The target was protein-L-isoaspartate O-methyltransferase from a Gemmatimonadota bacterium, a member of an enzyme family that helps repair damaged aspartyl residues in proteins. The binder was a 114-residue nanobody. Both chains are numbered sequentially, without an antibody numbering scheme. All structures and outcomes here were computed by a model that assesses predicted interfaces, and none was measured.

Target sequence: MANRLVEDPAFVSYRRKLIERIANRGVEELDILELFDKVPRHLFIPDGSKARSYEDVALPIGYGQTASQPSLQALYLSLLRPTLDETVLEIGTGCGFLTAILSLTAERVYSVERIRELSKSARKRLDDLSINNVALMVGDGSIGWRRYSPFDVIIVSAASPIVPPALIDQLANGGRMLIPVGSHKKQELILVTKKKGEVVQQVAHPECTFVPLIGEFGWNGNLNQGRRTT

Starting nanobody: QVQLVESGGGLVQAEGSLRLSCLVSGDISSNSFMGWYRQAPGKQREFVARIGGLLGNVYADSVRGRFTISKDNSKKTLYLQMGSLQPEDTAVYYCRLYDDGKYWGQGTQVTVSS

Computed backbone of the complex, before any changes:
Amino acid sequence: MANRLVEDPAFVSYRRKLIERIANRGVEELDILELFDKVPRHLFIPDGSKARSYEDVALPIGYGQTASQPSLQALYLSLLRPTLDETVLEIGTGCGFLTAILSLTAERVYSVERIRELSKSARKRLDDLSINNVALMVGDGSIGWRRYSPFDVIIVSAASPIVPPALIDQLANGGRMLIPVGSHKKQELILVTKKKGEVVQQVAHPECTFVPLIGEFGWNGNLNQGRRTT
Amino acid sequence: QVQLVESGGGLVQAEGSLRLSCLVSGDISSNSFMGWYRQAPGKQREFVARIGGLLGNVYADSVRGRFTISKDNSKKTLYLQMGSLQPEDTAVYYCRLYDDGKYWGQGTQVTVSS
């Protein structure tokens, strides 16, 4: 008991209502819902938005970035289904909330965040919860993390104009990736699967809104500025 | 720098119990990520259990309710208490420490006879 998380009962009550809302929006897997019950989202949300932590909406976390809508994060887990023997690459650590959830589902999570200040804050929050099966890197997420590739699951929490080829290359056989693709105003959630080297892409959700993936194979990158000679 | 030495394996009858130990040489922080894996003949190495932080320990579905992982920081020892053992639990059991490096123990054989 000495090492248990102590929480304000009001937040526990709000979290249970959020879990009901996630289930009502179509993610009914009890093991997934339990993950959202276990991880105290309010500890990952900046003070200015903390009271809204358990609303099913995206929340600002600073630097023009957001913590994604919880029901969308639950959909990611329902589609990807990491296992305790699998490794996960997360692109867009953000506040660290989804990172913490992933740490309970996988052997190890490798998470890349472009913004140093967000990565540093996420590291602290993960350390405060004694979550140690996570490696964080500050860098260009569109190029992945080749040192630890291949990955069984890749989760991208930022929208890209194309599916980055580096991420496809780093996807293991039997692996799957979920990535928002499209313009800043209109995006689709794409499920990418790889089996025996064959890559299949399909629309998993027709509408989503994420911050842009900035990097070599994302926005403002050489390859994605096909008009970059301009 | 860090060494892991497993012990406690052996031959046991079905429904029996064993306690595995993993002695760690070097510093174990309260945030160290440690766990147990196993590899049965002809199969890939698989996760068994790991020490968690404030969110609790994690177990493979195949062992939940039968195995208990624990750590004694004063003795620098990770334990796996295995109960209700079945022949399917027969494997070499490995201790693992996740740090900046990848550290494995030598393994200890567990054999469960019917």
């Amino acid at each position: 008991m000495a090492n248990r998380l102590v929480e304000d009962p009001a937040f526990v009550s709000y979290r249970r209502k959020l879990i009901e809302r996630i289930a009502n929006r179509g993610v009914e897997e009890l093991d997934i819902l339990e993950l959202f019950d276990k991880v105290p989202r309010h500890l990952f949300i900046p003070d200015g938005s903390k009271a809204r932590s358990y609303e099913d909406v995206a929340l600002p976390i600073g630097y023009g970035q957001t913590a994604s809508q919880p029901s969308l994060q639950a959909l990611y887990l329902s589609l990807l289904r990491p296992t305790l023997d699998e490794t996960v690459l997360e692109i867009g650590t953000g506040c660290g909330f989804l990172t913490a959830i992933l740490s309970l589902t996988a052997e190890r999570v490798y998470s890349v965040e472009r913004i140093r200040e967000l990565s540093k804050s996420a590291r602290k929050r993960l350390d405060d919860l004694s979550i140690n099966n996570v490696a964080l890197m500050v860098g260009d997420g569109s190029i992945g993390w080749r040192r630890y590739s291949p990955f069984d699951v890749i989760i991208v929490s930022a929208a890209s104009p194309i599916v980055p080829p580096a991420l496809i290359d780093q996807l293991a056989n039997g692996g799957r990736m979920l990535i928002p693709v499209g313009s800043h105003k209109k995006q689709e959630l794409i499920l990418v699967t790889k089996k025996k080297g064959e890559v299949v892409q399909q629309v998993a959700h027709p509408e989503c809104t994420f911050v842009p993936l900035i990097g070599e194979f994302g926005w403002n990158g050489n390859l994605n500025q096909g008009r970059r000679t301009t | 720098q860090v060494q892991l030495v497993e012990s406690g394996g052996g031959l046991v009858q079905a429904e029996g119990s064993l306690r595995l130990s993993c002695l760690v040489s070097g510093d174990i922080s309260s945030n160290s990520f440690m766990g147990w894996y196993r590899q049965a003949p002809g199969k890939q190495r698989e996760f068994v259990a790991r020490i968690g932080g404030l969110l609790g320990n994690v177990y493979a579905d195949s062992v939940r309710g039968r195995f208990t992982i624990s750590k004694d920081n004063s003795k620098k020892t990770l334990y796996l208490q295995m109960g209700s053992l079945q022949p399917e639990d027969t494997a070499v059991y490995y201790c693992r420490l996740y740090d900046d490096g990848k550290y494995w123990g030598q393994g200890t054989q567990v054999t469960v006879s019917s």

The site combined helical surface around target Leu104 and Leu129 with loops carrying Leu84, Glu107 and Asn132. In the starting complex, nanobody Leu54 and Leu55 of CDR2 lay against its hydrophobic part, while Tyr37, Arg96 and Tyr98 gathered around target Glu107. Each step mutated the working design, meaning the best design up to that point. Mutations always refer to the nanobody.

## Step 1: S32G and L55R

Combining S32G in CDR1 with L55R in CDR2 made the nanobody far less likely to bind, by the model. Ser32 had only grazed target Asn132, whereas Leu55 had packed against target Leu104 and Ile131. The variant had no reliable pose, so its contacts were unknown. Placing a charge against those hydrophobic side chains was a plausible cost, although the glycine could also have loosened CDR1.

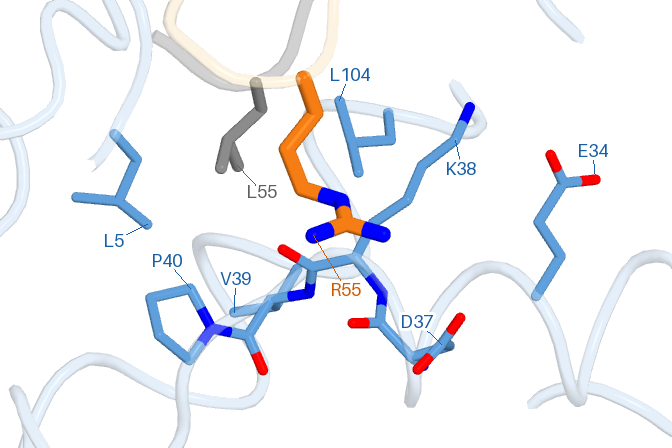
L55R overlaid on the earlier pose near target Lys38, Val39 and Leu104, with the old side chain in gray, the new one in orange and target residues in blue. Dashes in these pictures mark polar contacts in a single prediction; a bond that most other predictions lack is treated as absent in the text.

## Step 2: G53Y

The predicted effect of G53Y in CDR2 was strongly negative. Gly53 had lightly touched target Leu129 and Ser130, and with tyrosine there the model could not place the nanobody with confidence. Glycine fits tight spaces and allows backbone angles that other residues resist, and either property may have mattered just ahead of Leu54 and Leu55.

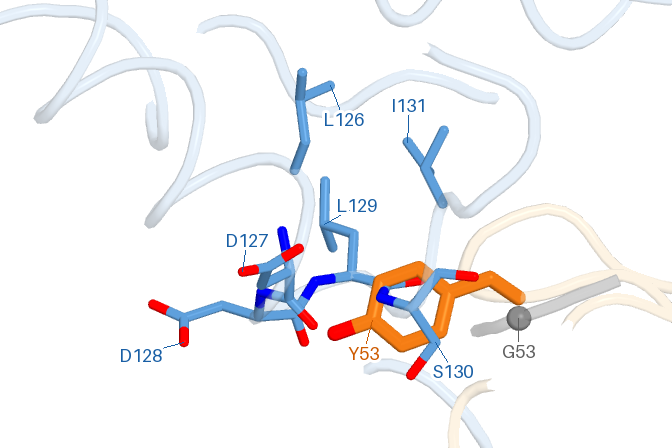
G53Y overlaid on the earlier pose, beside target Leu129, Ser130 and Ile131.

## Step 3: G53Q

G53Q also left the nanobody much less likely to bind, by the model, and gave no dependable pose. Glutamine is slimmer and more flexible than tyrosine, so the difficulty beside target Leu129 and Ser130 did not appear specific to an aromatic ring.

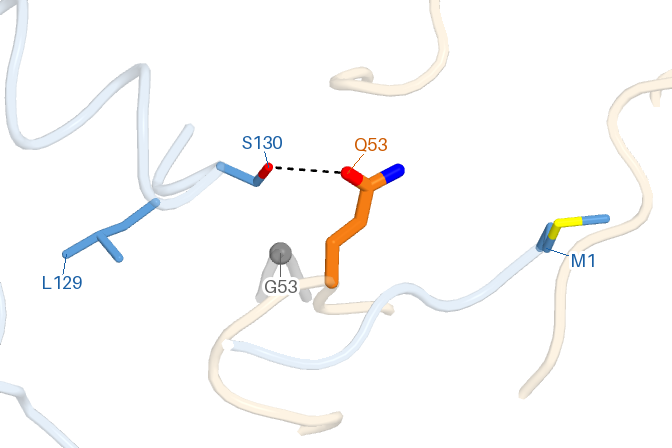
G53Q with target Met1, Leu129 and Ser130.

## Step 4: G53S and L55G

Together, G53S and L55G had a large negative predicted effect. The pair added a small side chain at position 53 and removed the one that had rested on target Leu104 and Ile131. No trustworthy pose emerged, and either mutation could have been responsible.

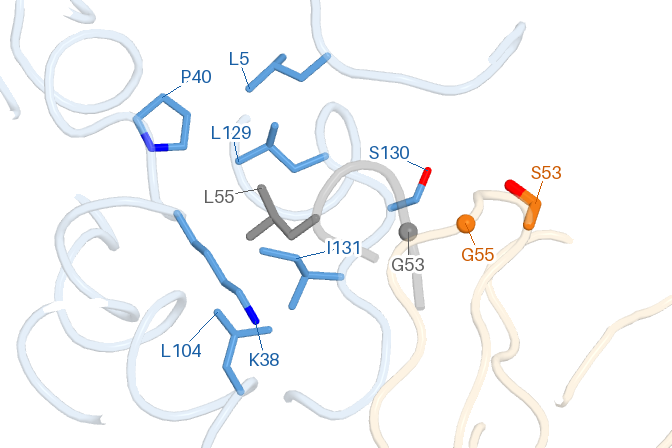
G53S and L55G overlaid on the earlier pose, near target Leu104, Leu129, Ser130 and Ile131.

## Step 5: L55R and Y59W

With L55R and Y59W, both in CDR2, the model judged binding far less likely. Tyr59 had made only marginal contact with target Leu84, and the variant's placement was uncertain. The mutation shared with step 1 cast suspicion on arginine at the hydrophobic position 55, but it was not tested alone.

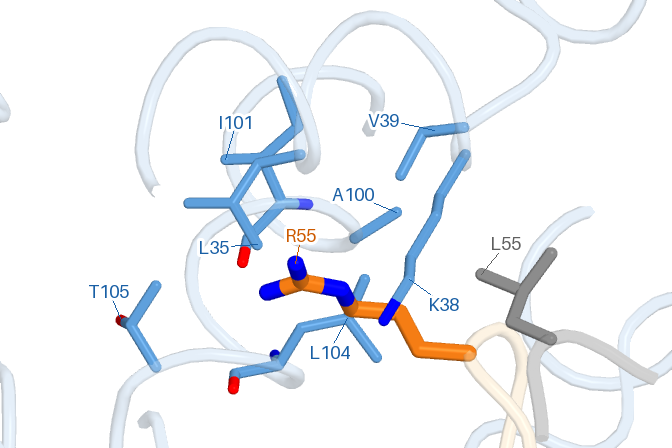
L55R overlaid on the earlier pose, among target Lys38, Val39, Ile101 and Leu104.

## Step 6: R50Y

R50Y in CDR2 had a sharply negative predicted effect. Arg50 had hydrogen-bonded to the backbone of target Ser103 and Ala106, near the end of a helix, where exposed carbonyl groups suit a positively charged donor. Tyrosine yielded no convincing pose, probably because its rigid ring and lone hydroxyl could not reproduce that arrangement.

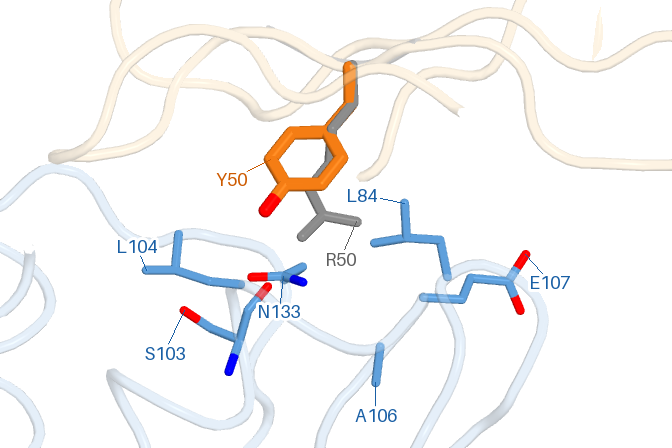
R50Y overlaid on the earlier pose, facing target Ser103, Ala106 and Glu107.

## Step 7: R50H and V58M

The CDR2 pair R50H and V58M was much less likely to bind, by the model, and its pose was unresolved. Histidine lacks the reach that had taken Arg50 to the target backbone, and methionine replaced a compact valine packed against target Leu84. Losing the arginine could have been enough, given step 6, but the two effects were not separated.

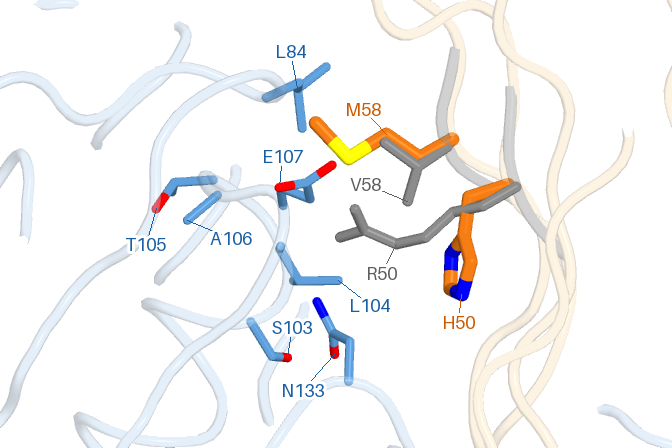
R50H and V58M overlaid on the earlier pose, with target Leu84, Ser103 and Ala106.

## Step 8: F33L and Y98N

For F33L in CDR1 with Y98N in CDR3, the predicted effect was large and negative. Phe33 had lain against target Asn132 and Asn133, while Tyr98 had both packed against and hydrogen-bonded to target Glu107. The smaller replacements may have left these contacts out of reach, though no firm pose was available to check this.

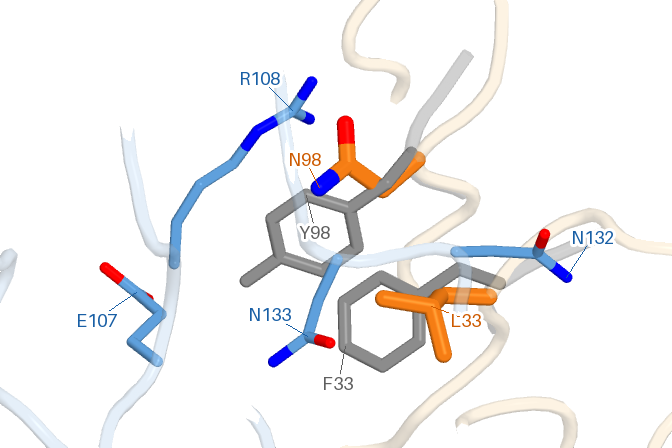
F33L and Y98N overlaid on the earlier pose, near target Glu107, Arg108, Asn132 and Asn133.

## Step 9: F33S and R50N

Introducing F33S and R50N made binding far less likely in the model, which found no settled pose. Serine removed the ring beside target Asn132 and Asn133. Asparagine can donate hydrogen bonds, but it is neutral and probably too short to replace Arg50 at target Ser103 and Ala106. Neither change could be singled out.

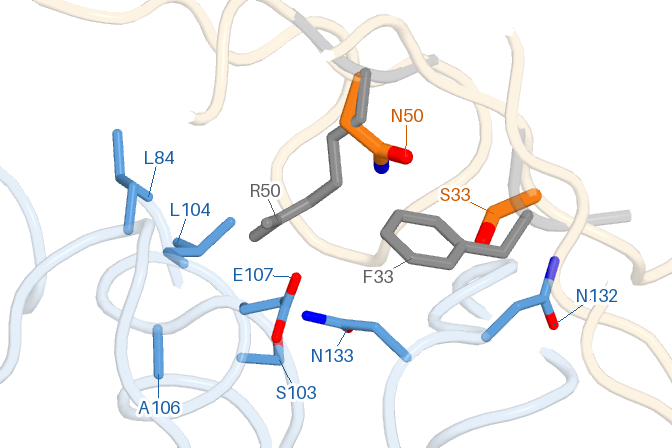
F33S and R50N overlaid on the earlier pose, with target Ser103, Ala106, Asn132 and Asn133.

## Step 10: F33I and L55I

F33I with L55I produced a strongly negative predicted effect. Both positions stayed hydrophobic, yet the complex could not be modelled reliably. Isoleucine branches next to the backbone and may have fitted poorly where Phe33 had met target Asn132 and Asn133, or where Leu55 had met target Leu104 and Ile131. The starting nanobody remained the working design.

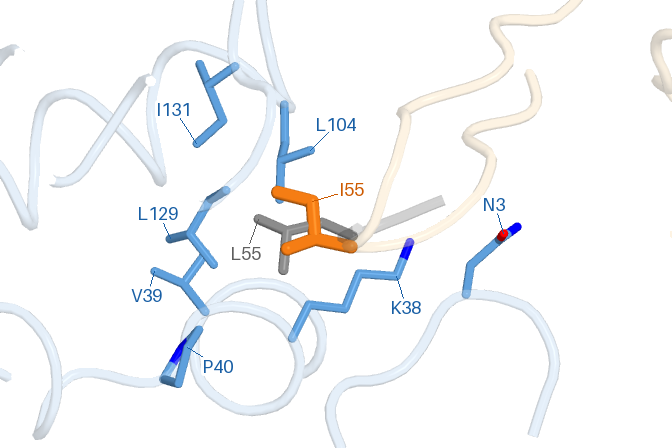
L55I with target Val39, Leu104, Leu129 and Ile131.

## Step 11: Y98R

Y98R in CDR3 made the nanobody more likely to bind, by the model. The tyrosine's hydrogen bond and packing with target Glu107 gave way to a salt bridge with the same residue, adding to the one from nanobody Arg96. This charge pairing plausibly outweighed two apparent costs: Arg98 sat close to the positive target Arg108, and nanobody Phe33 lost its packing against target Asn132. Y98R was carried into the working design.

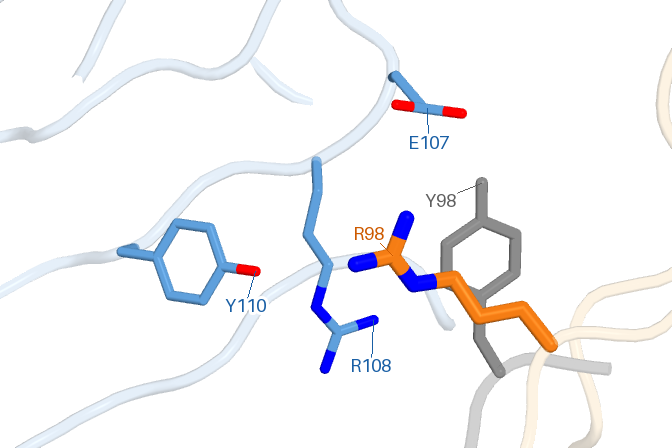
Y98R with target Glu107, Arg108 and Tyr110.

## Step 12: N57D and K102D

Adding N57D in CDR2 and K102D in CDR3 had a large positive predicted effect. Neither position held a persistent contact with the target before or after, so direct contacts did not explain the gain. The pair made the nanobody more negative, which might have altered longer-range electrostatics or loop conformation. Their separate contributions were unknown, and both joined Y98R in the working design.

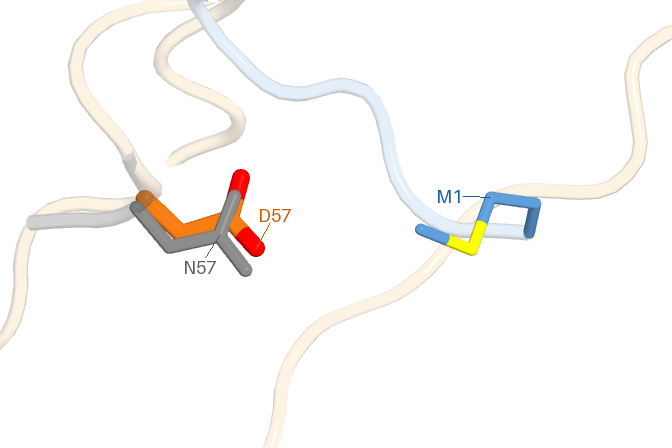
N57D with target Met1.

## Step 13: L54Y

L54Y in CDR2 was less likely to bind than the working design, by the model. Leu54 had packed against target Asn3 and Leu129 and formed a main-chain hydrogen bond with Leu129. Tyrosine kept the Leu129 packing and exchanged Asn3 for Pro40, but the hydrogen bond disappeared, suggesting that the larger ring had shifted the loop. A bond gained between nanobody Asn31 and target Asn132 evidently did not compensate, and Leu54 was retained.

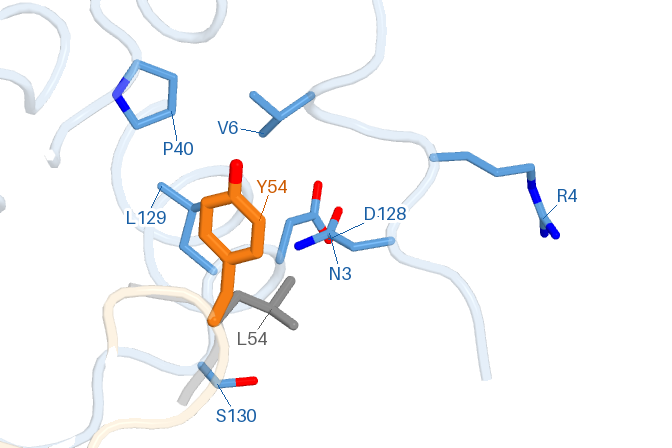
L54Y with target Asn3, Pro40 and Leu129.

## Step 14: S32A

The predicted effect of S32A in CDR1 was essentially neutral. In the working design, Ser32 made a backbone hydrogen bond to target Asn132, and alanine preserved it, so the serine hydroxyl appeared dispensable. Nanobody Asn31 also gained a bond to Asn132 without evident benefit. The mutation was not adopted.

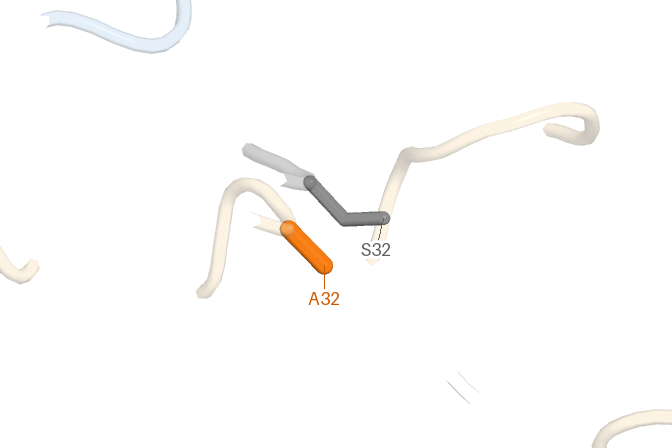
S32A, with no target residue near enough to be drawn.

## Step 15: R50W

By the model, R50W made binding far less likely. Tryptophan offered a bulky, neutral ring system in place of the arginine bonded to the backbone of target Ser103 and Ala106, and no credible pose resulted. Together with the tyrosine, histidine and asparagine variants, this suggested a need for arginine's combination of reach, charge and hydrogen-bond donors.

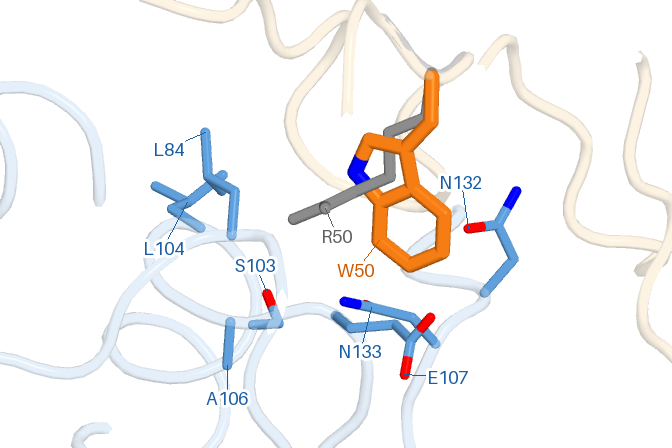
R50W overlaid on the earlier pose, near target Ser103, Ala106 and Glu107.

## Step 16: L55V

L55V had a strongly negative predicted effect. In the working design, Leu55 nestled among target Val39, Leu104, Leu129 and Ile131. The shorter valine kept the other contacts but no longer reached Val39, and the Asn31 bond to target Asn132 appeared again. Incomplete filling of this hydrophobic pocket was the likely cause. The paired variants carrying arginine, glycine or isoleucine here were also consistent with a need for leucine's size and shape.

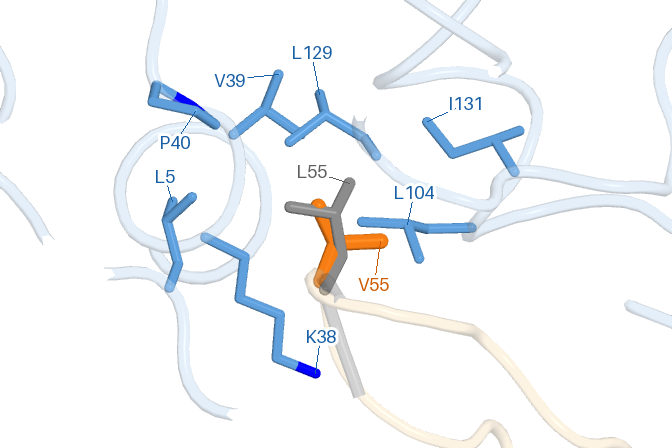
L55V with target Val39, Leu104, Leu129 and Ile131.

## Step 17: G53A

G53A left the nanobody much less likely to bind, by the model. Adding just a methyl group beside target Leu129 and Ser130 was enough to prevent a reliable pose. Since tyrosine and glutamine had done the same, the position probably had no room for a side chain or required a backbone conformation peculiar to glycine.

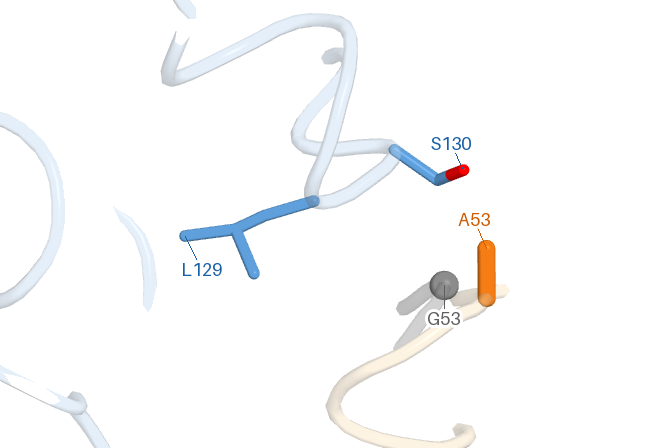
G53A with target Leu129 and Ser130.

## Final design

The best design came from step 12 and carried N57D, Y98R and K102D. By the model, it was far more likely to bind than the starting nanobody, and its interface was predicted with confidence.

Final nanobody: QVQLVESGGGLVQAEGSLRLSCLVSGDISSNSFMGWYRQAPGKQREFVARIGGLLGDVYADSVRGRFTISKDNSKKTLYLQMGSLQPEDTAVYYCRLRDDGDYWGQGTQVTVSS

In this complex, nanobody Arg96 kept its salt bridge to target Glu107. Arg98 instead packed against target Arg108, so the salt bridge seen in step 11 was not a constant feature. Framework Arg64 also lay near a like charge, target Lys38.

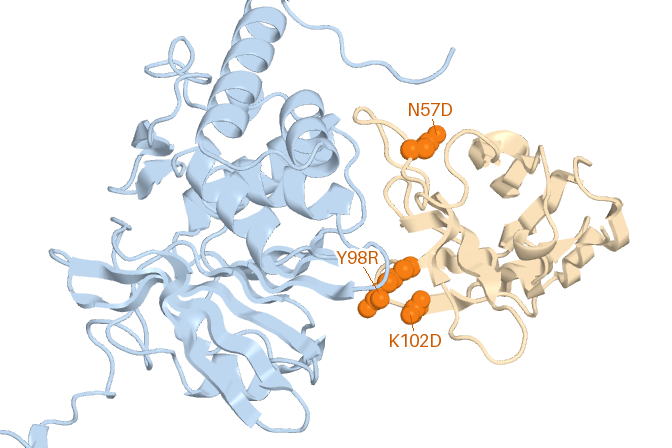
The whole final complex, with the target in pale blue, the nanobody in pale orange and the side chains that differ from the start as orange spheres.

## What the predictions favored

The predictions favored an intact CDR2 at this site. Arg50 supplied a long, positive donor to the backbone of target Ser103 and Ala106, and position 53 was best left without a side chain. Leu54 packed against and hydrogen-bonded to target Leu129, while Leu55 filled the pocket formed by target Val39, Leu104, Leu129 and Ile131.

Around this core, target Glu107 was met by nanobody Tyr37 and Arg96, and target Leu84 by the hydrophobic Phe47 and Val58, although none of these nanobody residues was mutated alone. Arginine was preferred to tyrosine at position 98, and position 32 accepted serine or alanine. Aspartates at 57 and 102 were favored as a pair despite making no lasting contact.

The changes to avoid, by the model, were aromatic replacements for Arg50, side chains at position 53, tyrosine at 54 and a shorter side chain at 55. Replacing Phe33 was tested only alongside other mutations, always with a strongly negative prediction, so its own importance remained unresolved.